The target is a UPF0303 protein from Eubacteriales, a member of a family named as uncharacterized; the sequence below may be one domain of it. The binder is a minibinder of 92 residues, folded as three helices. Every structure here, and every verdict on whether a mutation helps or hurts binding, comes from computation and not from measurement.

Target: MEALDYNKLEKEEAFVLPHFLNKDAYILGNYIAEVAIEKDHPIIVCIEKNGLVVYQYAHDRSSMDNLFWIEKKMNVVKRFSKSSAFVEAKLKKQNITFEDKYGKDDRYIAVPGAVPIKVKNVGVVGVIAVSGLVSESDHQLIMSGLNYLLSVQEGEKV

Starting binder: MSEREEILEEVRRAFERVFRRNYYEIDELLEDGSGIEAMRELTRMLVREMREYRRRRGRRYSPREERIMLRLATEMAAALVREYDEVRARRQ

Predicted complex (target, then binder):
């Protein structure tokens, strides 16, 4: 079971966008924000590109605690160039904790909800994180947003 | 009926047709593919079906309608993937 989840998350790491401009962050973030409004999801979504916050939305029932989680999940992505879900799954497969492997460090929380933004022929250019749902739902919302953005970018060439 | 409501009905119709016609392919995709890979392929199937349905009737989506259509199709694909993952988790 964990091996299959690990393998699916590993395959997800191959996802890339053809490009990622600041306006793409706006498209991505707005998709996620609109879902949150429609479904009344108490989330914060934050998108960084090269260290700059290029989008942030906070639902009415969100709080500073959500930003606390977002920062720590983003730090995992920035350090490992992998989603926080993948890092967690890898540690679980090895039957160890983040602290066991990397030491005690409050800057990191390896739980789902942060994903690297990768561009074809460039690599990692940014990070997106969501906090406010159960962690797997945070991750799934990000992936649905990335799918939407890719679909928009592919439709632009038609 | 509003523009959004009309397109929502078109997405629902497309989903029923795509799912019925491609049941085994969709089941394999949900079982074996990554979540984003499944969402991507399902979205492509829905969009193709929706465009073809309009085309056969001498209609096309305007640029505004295309944005609504794409958003609703991607939401439908994401919902199916999420539901599949939830059902699979409960079996375990």
């Amino acid at each position: 079971m964990e091996a299959l989840d690990y393998n699916k998350l590993e395959k997800e790491e191959a996802f890339v966008l053809p490009h990622f401009l600041n306006k793409d962050a706006y498209i991505l973030g707005n998709y996620i924000a609109e879902v949150a409004i429609e479904k009344d999801h108490p989330i914060i979504v934050c998108i960084e590109k090269n260290g700059l916050v290029v989008y942030q939305y906070a639902h009415d029932r969100s709080s500073m605690d959500n930003l606390f989680w977002i920062e720590k999940k983003m730090n995992v992505v920035k350090r490992f160039s992998k989603s926080s879900a993948f890092v967690e799954a890898k540690l679980k497969k090895q039957n160890i904790t983040f602290e066991d492997k990397y030491g005690k460090d409050d800057r990191y929380i390896a739980v789902p909800g942060a994903v690297p933004i990768k561009v074809k022929n460039v690599g990692v250019v940014g990070v997106i994180a969501v906090s406010g749902l159960v962690s797997e739902s945070d991750h799934q919302l990000i992936m649905s947003g990335l799918n939407y953005l890719l679909s928009v970018q592919e439709g632009e060439k038609v | 009926m509003s523009e959004r409501e009309e397109i929502l009905e078109e997405v629902r119709r497309a989903f029923e047709r795509v799912f019925r016609r491609n049941y085994y392919e969709i089941d394999e995709l949900l079982e074996d593919g990554s979540g984003i890979e499944a969402m991507r392929e399902l979205t492509r199937m829905l969009v193709r079906e929706m465009r073809e349905y309009r085309r056969r009737r001498g209609r096309r989506y305007s640029p505004r309608e295309e944005r609504i259509m794409l958003r609703l199709a991607t939401e439908m694909a994401a919902a199916l993937v999420r539901e599949y993952d939830e059902v699979r988790a409960r079996r375990q």

The target's site is mostly helical. One part lies near the N-terminus, with M1, E2, K8, K11 and E12, and F15 in a loop just beyond. A second part runs from Y31 through E34 and V35 to E38. The third is the C-terminal stretch from Q140 to G155, where M143, L146, L150 and V152 offer apolar surface, Y148 an aromatic ring, and N147 and E154 polar and charged groups.

In the starting model, the end of the binder's helix 1 and the loop after it (L30 to S34) meet K8, K11 and E12. Helix 2 lays I36, M39, R40 and T43 along the C-terminal stretch. Helix 3 reaches S151 and V152 with L70, Y148 with T74, and Y31 with R71 and E75. Each trial changes the incumbent, the best design so far, which at first is this starting binder.

## Trial 1: I36H

The mutation I36H is predicted to destabilize the complex severely, and the incumbent stays. I36 sits near the start of the binder's helix 2, where its side chain rests against the target's E12, F15, M143 and N147. H36 keeps the first three neighbors but loses N147. Nearby, M39 also loses N147, and the backbone hydrogen bond from E31 to K8 disappears. A likely reason is polarity: histidine is a poorer match than isoleucine for the apolar surface of F15 and M143.

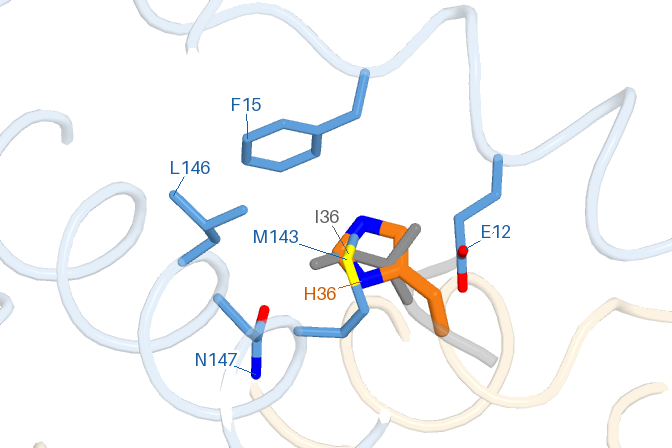
Close-up of I36H, with the old side chain in gray, the new one in orange and the target's E12, F15, M143, L146 and N147 in blue. Each close-up shows one of several predicted models, with close polar atoms joined by dashes; the discussion ignores those that don't recur across predictions.

## Trial 2: E31R and E75D

E31R, at the end of helix 1, is tried together with E75D, in helix 3. The pair comes out level with the incumbent in the prediction, so neither mutation is kept. E31 meets the target's K8 through a backbone hydrogen bond, and R31 still makes it. E75 lies against Y31 with its negative charge close to that of E38; D75 hydrogen-bonds to Y31 instead, while the binder's R71 loses its contact with E34. Because the bond at position 31 comes from the backbone, it plausibly tolerates a reversal of side-chain charge.

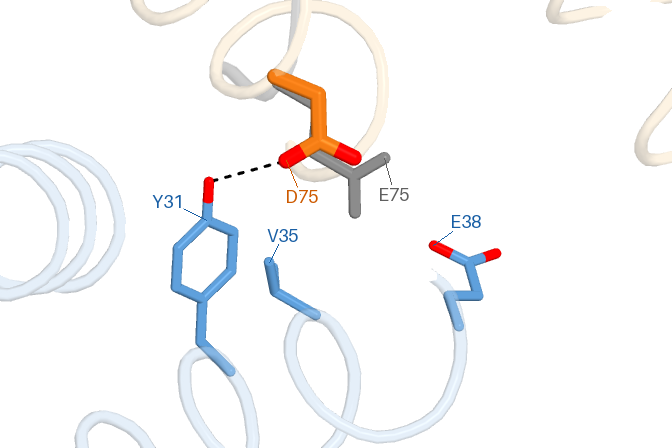
Close-up of E75D, with the target's Y31, V35 and E38.

## Trial 3: L70P

L70P is strongly disfavored by the calculation, and the incumbent is unchanged. L70 is in helix 3, with its apolar side chain against the target's S151 and V152. The model cannot place P70 with any confidence, so its contacts can't be compared. The probable cause is the backbone: proline fits badly inside a helix, and this helix carries a whole side of the interface.

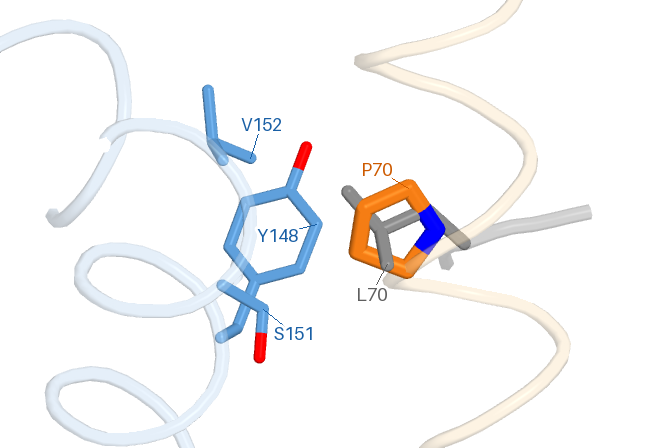
Close-up of L70P, with the target's Y148, S151 and V152.

## Trial 4: E31Q and M39I

This trial joins E31Q, at the end of helix 1, to M39I, in helix 2. The double mutant is expected to be a weaker binder, by a plain margin, and is dropped. Q31 keeps the backbone hydrogen bond to the target's K8. M39 touches M143, S144 and N147, whereas I39 reaches only S144 and N147. There are gains elsewhere, a backbone hydrogen bond from G35 to E12 and a contact between L70 and Y148, but they don't rescue the design. The lost M143 contact may matter, since isoleucine is shorter than methionine, yet the two mutations are not separated here.

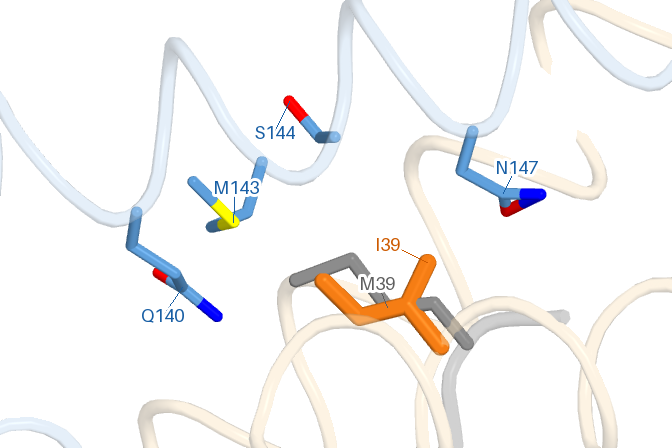
Close-up of M39I, with the target's Q140, M143, S144 and N147.

## Trial 5: R44S

By the score, R44S is neither superior nor inferior to the incumbent, which therefore stays. R44, in helix 2, forms a salt bridge with the target's E154. S44 is too short to do so and holds no steady contact with the target. The loss may be cheap because the binder's R40 also pairs with E154 in this background.

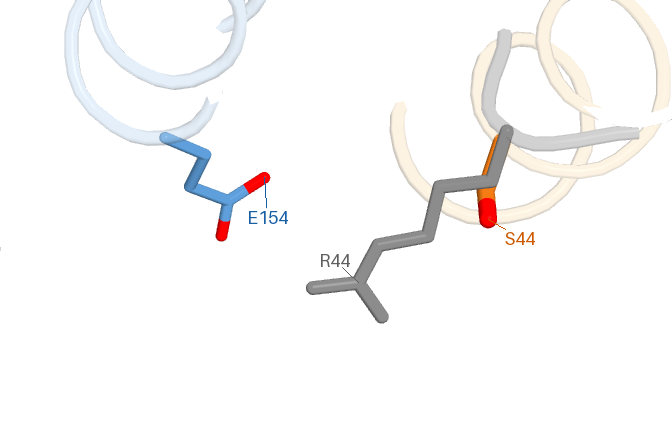
Close-up of R44S, with the target's E154.

## Trial 6: D85G

D85G leaves the predicted stability of the complex about where it was, and the incumbent keeps D85. This residue is toward the end of helix 3 and hydrogen-bonds to the target's Q140. Glycine has no side chain to replace that bond, and G85 makes no lasting contact. The inference is that this single polar contact adds little to the computed binding.

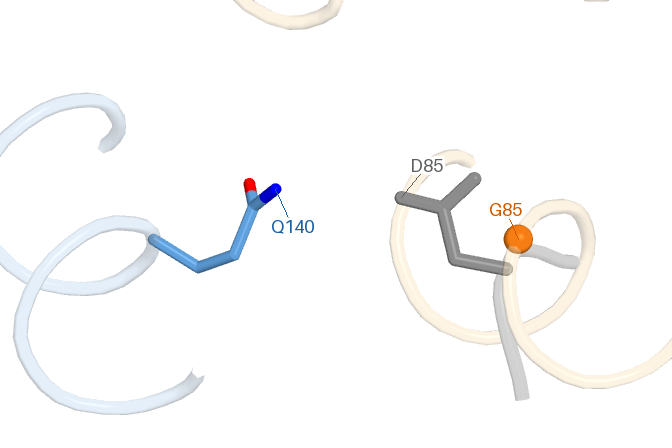
Close-up of D85G, with the target's Q140.

## Trial 7: E75D

Here E75D is made without a partner, and the calculation neither favors nor disfavors it; the incumbent stays. E75 lies on the target's Y31, near the like charge of E38. D75 takes up a hydrogen bond to Y31 but remains close to E38, and R71 again loses E34. Aspartate carries the same charge on a shorter side chain, so the new bond may simply be offset by what is lost around it.

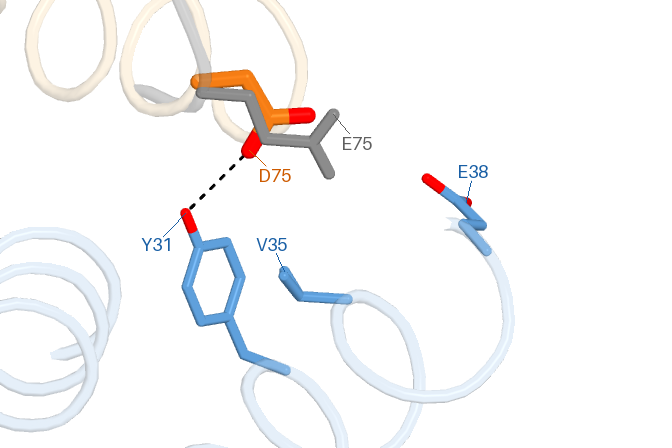
Close-up of E75D as a single mutation, with the target's Y31, V35 and E38.

## Trial 8: E75A

E75A is expected to bind about as well as the incumbent, and is not carried forward. The mutation removes the negative charge beside the target's E38, but also most of the contact with Y31, which A75 only grazes. R71 loses E34 as well. Relief from the like charge and loss of contact could cancel out; in any case, the glutamate side chain appears dispensable in the prediction.

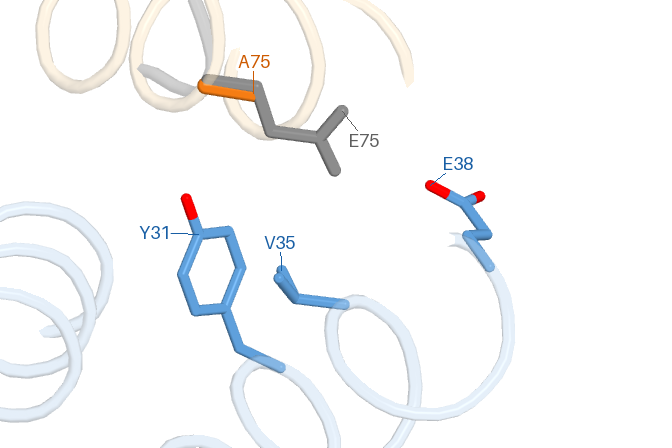
Close-up of E75A, with the target's Y31, V35 and E38.

## Trial 9: R40D

R40D falls far behind in the prediction, so R40 remains. In helix 2, R40 lies along the target's L150 and forms a salt bridge with E154. The model gives D40 no reliable placement. Charge offers a reasonable explanation: aspartate puts a negative group where the target already has E154, and it is a poor companion for apolar L150.

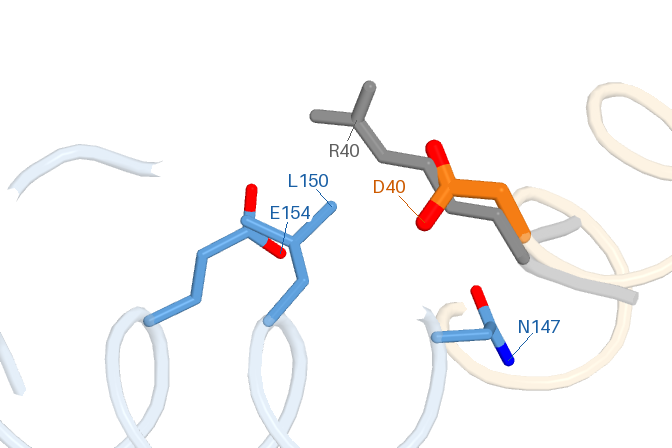
Close-up of R40D, with the target's N147, L150 and E154.

## Trial 10: S34D

S34D is predicted to destabilize the complex by a large margin, and the incumbent holds. S34 is in the loop between helices 1 and 2, against the target's K8 and E12. On paper D34 does more: it touches K8, K11 and E12, and its side chain hydrogen-bonds to the backbone of E12. D85 also gains a salt bridge with K8. Against this, E31 loses its backbone hydrogen bond to K8, and L70 loses S151. The listed contacts don't account for so large a drop, though a negative charge next to E12 may contribute.

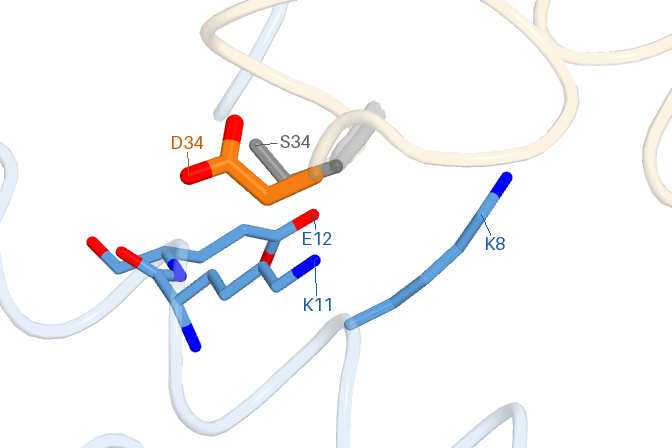
Close-up of S34D, with the target's K8, K11 and E12.

## Trial 11: G33A

G33A comes out ahead in the prediction and becomes the new incumbent. Position 33 is in the same loop, and both glycine and alanine only brush the target's K8. The one recorded change is a loss, that of I36's contact with N147. Contacts therefore don't explain the gain. Alanine is less flexible than glycine, so a steadier loop is a possible reason.

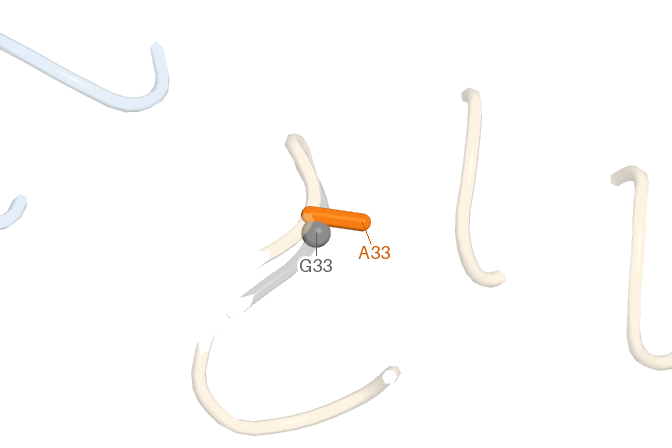
Close-up of G33A, where no target residue is near enough to be drawn.

## Trial 12: T74S

T74S is favored by the calculation, and the incumbent now carries S74 beside A33. Both threonine and serine at this helix 3 position rest against the target's Y148. Around S74, the binder's R67 and R71 also come to touch Y148, and the backbone of R40 hydrogen-bonds to N147. Serine is smaller by a methyl group, which may let the neighboring side chains settle closer to the tyrosine.

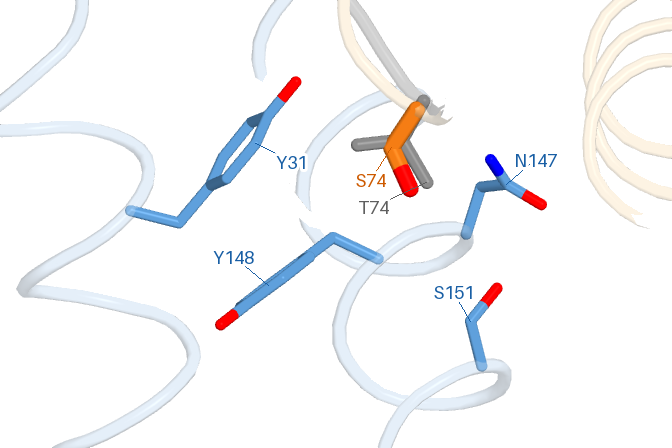
Close-up of T74S, with the target's Y31, N147, Y148 and S151.

## Trial 13: R67Y

R67Y is inferior by the score, and the incumbent keeps R67. This residue, early in helix 3, lies against the target's Y148 and V152. Y67 makes only slight contact with E34 and Y148 and misses V152, which L70 loses too. An aromatic ring is no advantage here, it seems, when the contact with V152 goes with the arginine.

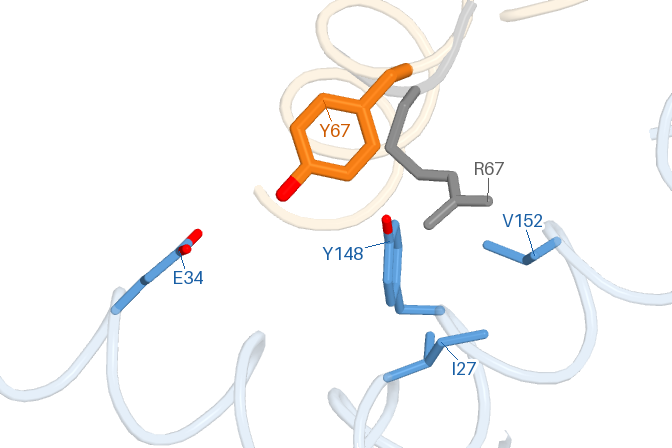
Close-up of R67Y, with the target's I27, E34, Y148 and V152.

## Trial 14: M39L

For M39L the prediction shows no real change, and M39 stays in the incumbent. L39 holds on to the target's M143 and N147 but gives up S144. Elsewhere, I36 gains a backbone hydrogen bond to E12, and A89 touches E2. Leucine and methionine are both apolar and similar in size, which probably explains the even result.

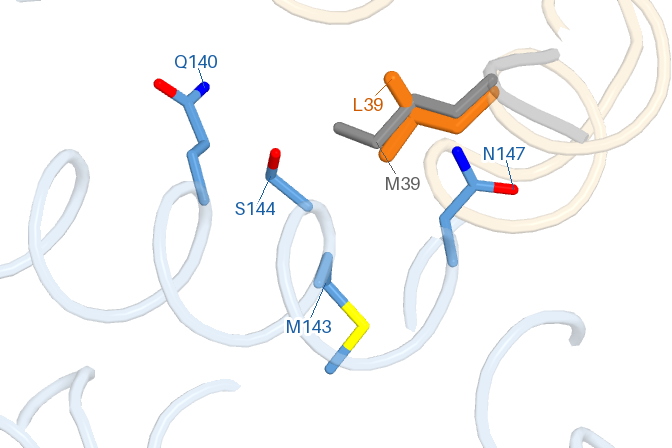
Close-up of M39L, with the target's Q140, M143, S144 and N147.

## Trial 15: R40V

R40V is predicted to stabilize the complex, so V40 joins A33 and S74 in the incumbent. R40 touches the target's L150, pairs with E154 and hydrogen-bonds to N147 through its backbone. V40 keeps the backbone bond and the L150 contact but gives up the salt bridge. S74 gains a hydrogen bond to S151, while R4 loses its salt bridge with E38, R67 loses Y148 and R71 loses E34. An uncharged, apolar side chain plausibly suits L150 better than a charged one, enough to outweigh these losses.

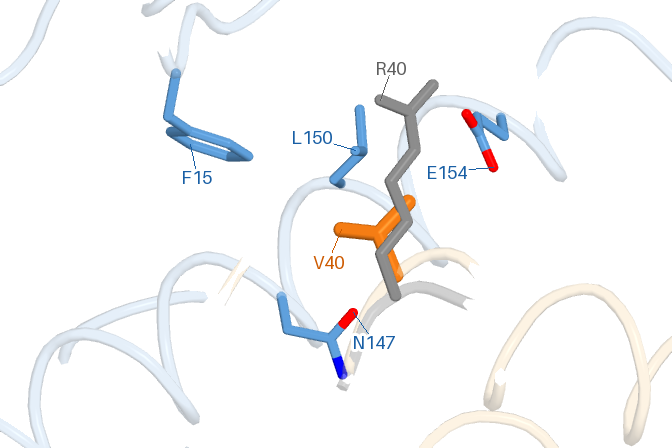
Close-up of R40V, with the target's F15, N147, L150 and E154.

## Trial 16: I36L and E66L

I36L, in helix 2, is combined with E66L, at the start of helix 3. Together they are expected to make a weaker binder, and the incumbent is retained. I36 now touches the target's E12, F15, M143, L146 and N147; L36 loses L146. At position 66, glutamate and leucine alike barely meet G155. R51 gains a hydrogen bond to the backbone of G155, but A33 loses its backbone bond to K8 and S34 its contact with K11. The different shape of leucine may fit the pocket less well, though the fault can't be assigned to either mutation alone.

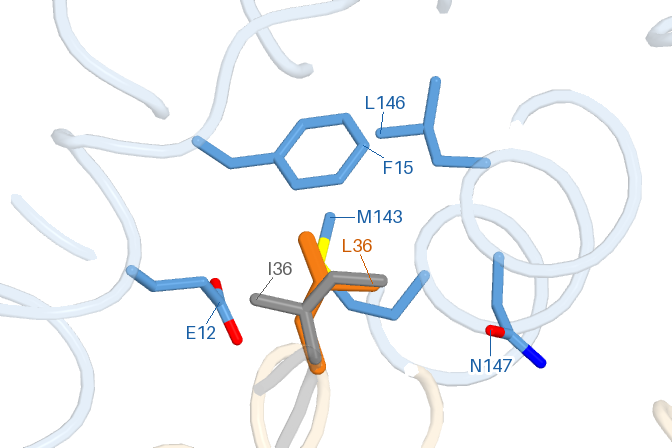
Close-up of I36L, with the target's E12, F15, M143, L146 and N147.

## Trial 17: G35T and R82L

G35T, at the start of helix 2, is paired with R82L, in helix 3. The combination is superior by the score, and both mutations enter the incumbent. G35 scarcely meets the target's E12; T35 lightly touches E12 and M143. R82 makes only marginal contact with Q140, whereas L82 lies firmly against it, and A89 now reaches M1. Added side-chain contact is a plausible source of the gain, but the trial doesn't show which mutation supplies it.

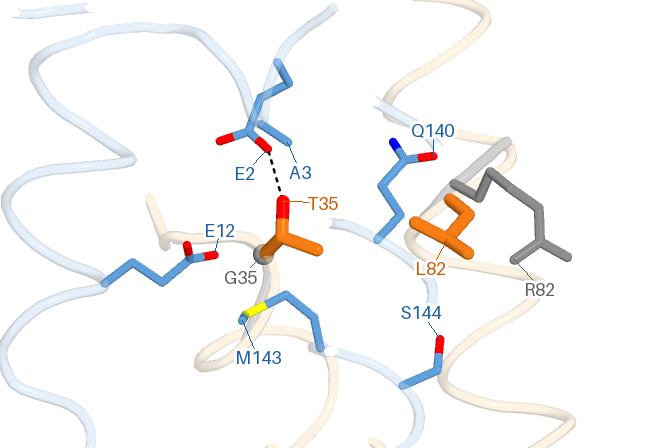
Close-up of G35T and R82L, with the target's E2, A3, E12, Q140, M143 and S144.

## Trial 18: E75D

E75D is tested again, in the updated background, and once more its predicted binding matches the incumbent's, so E75 stays. D75 exchanges the broader contact with the target's Y31 for a hydrogen bond to it, and the close approach to E38 is no longer seen. Even without that like charge nearby, no gain follows. Its effect is probably small here.

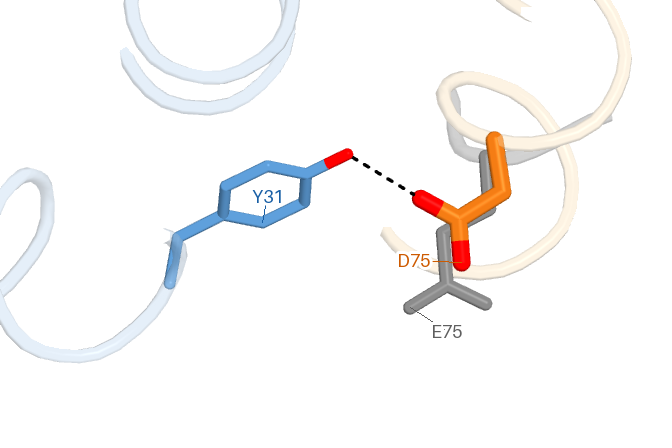
Close-up of E75D in the later background, with the target's Y31.

## The overall best

The best design is the incumbent from trial 17, carrying G33A, G35T, R40V, T74S and R82L. It is predicted to be a far stronger binder than the starting design, and its modelled interface is confident.

Final binder: MSEREEILEEVRRAFERVFRRNYYEIDELLEDASTIEAMVELTRMLVREMREYRRRRGRRYSPREERIMLRLASEMAAALVLEYDEVRARRQ

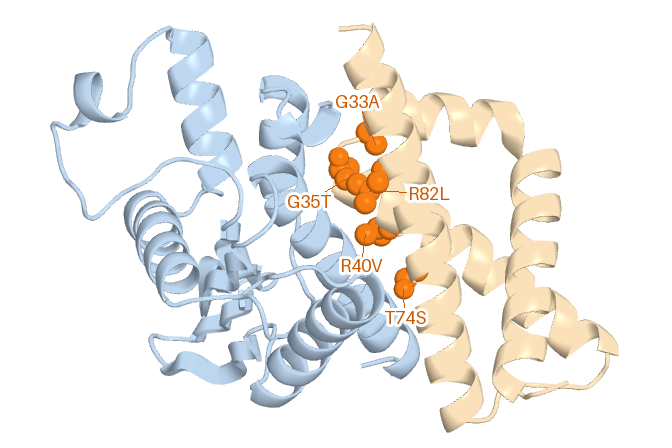
The whole final complex, with the target in pale blue, the binder in pale orange and the side chains that differ from the start as orange spheres.

## What this target wants from a binder

The predictions favor an apolar face on helix 2, set against the target's C-terminal stretch. Position 36, facing F15, M143, L146 and N147, favors isoleucine: histidine costs a great deal, and leucine came with a loss in a double mutation. Position 39 accepts methionine or leucine against M143 and N147; isoleucine is doubtful, having failed only alongside E31Q. Position 40, beside L150 and E154, favors valine over arginine and strongly disfavors aspartate.

On helix 3, L70 covers S151 and V152, and proline there is to be avoided. Next to Y148, a small serine at position 74 is favored over threonine, and arginine at 67 over tyrosine. R71 meets Y31 and Y148 and pairs with E34 and E38 in the final model, but no trial tests it. Leucine at 82, against Q140, arrived in a winning pair with threonine at 35, so credit for either remains open.

In the loop that faces K8, K11 and E12, alanine is favored at 33, and aspartate at 34 is best avoided even though it adds contacts. The backbone bond from position 31 to K8 survives changes of side chain.

Not every polar contact earns its place. The predictions are indifferent to losing the D85 bond to Q140, to trimming E75, and to losing the R44 salt bridge with E154. That last result predates R40V, however, and R44 is now the residue that pairs with E154, so it deserves a fresh test before being given up.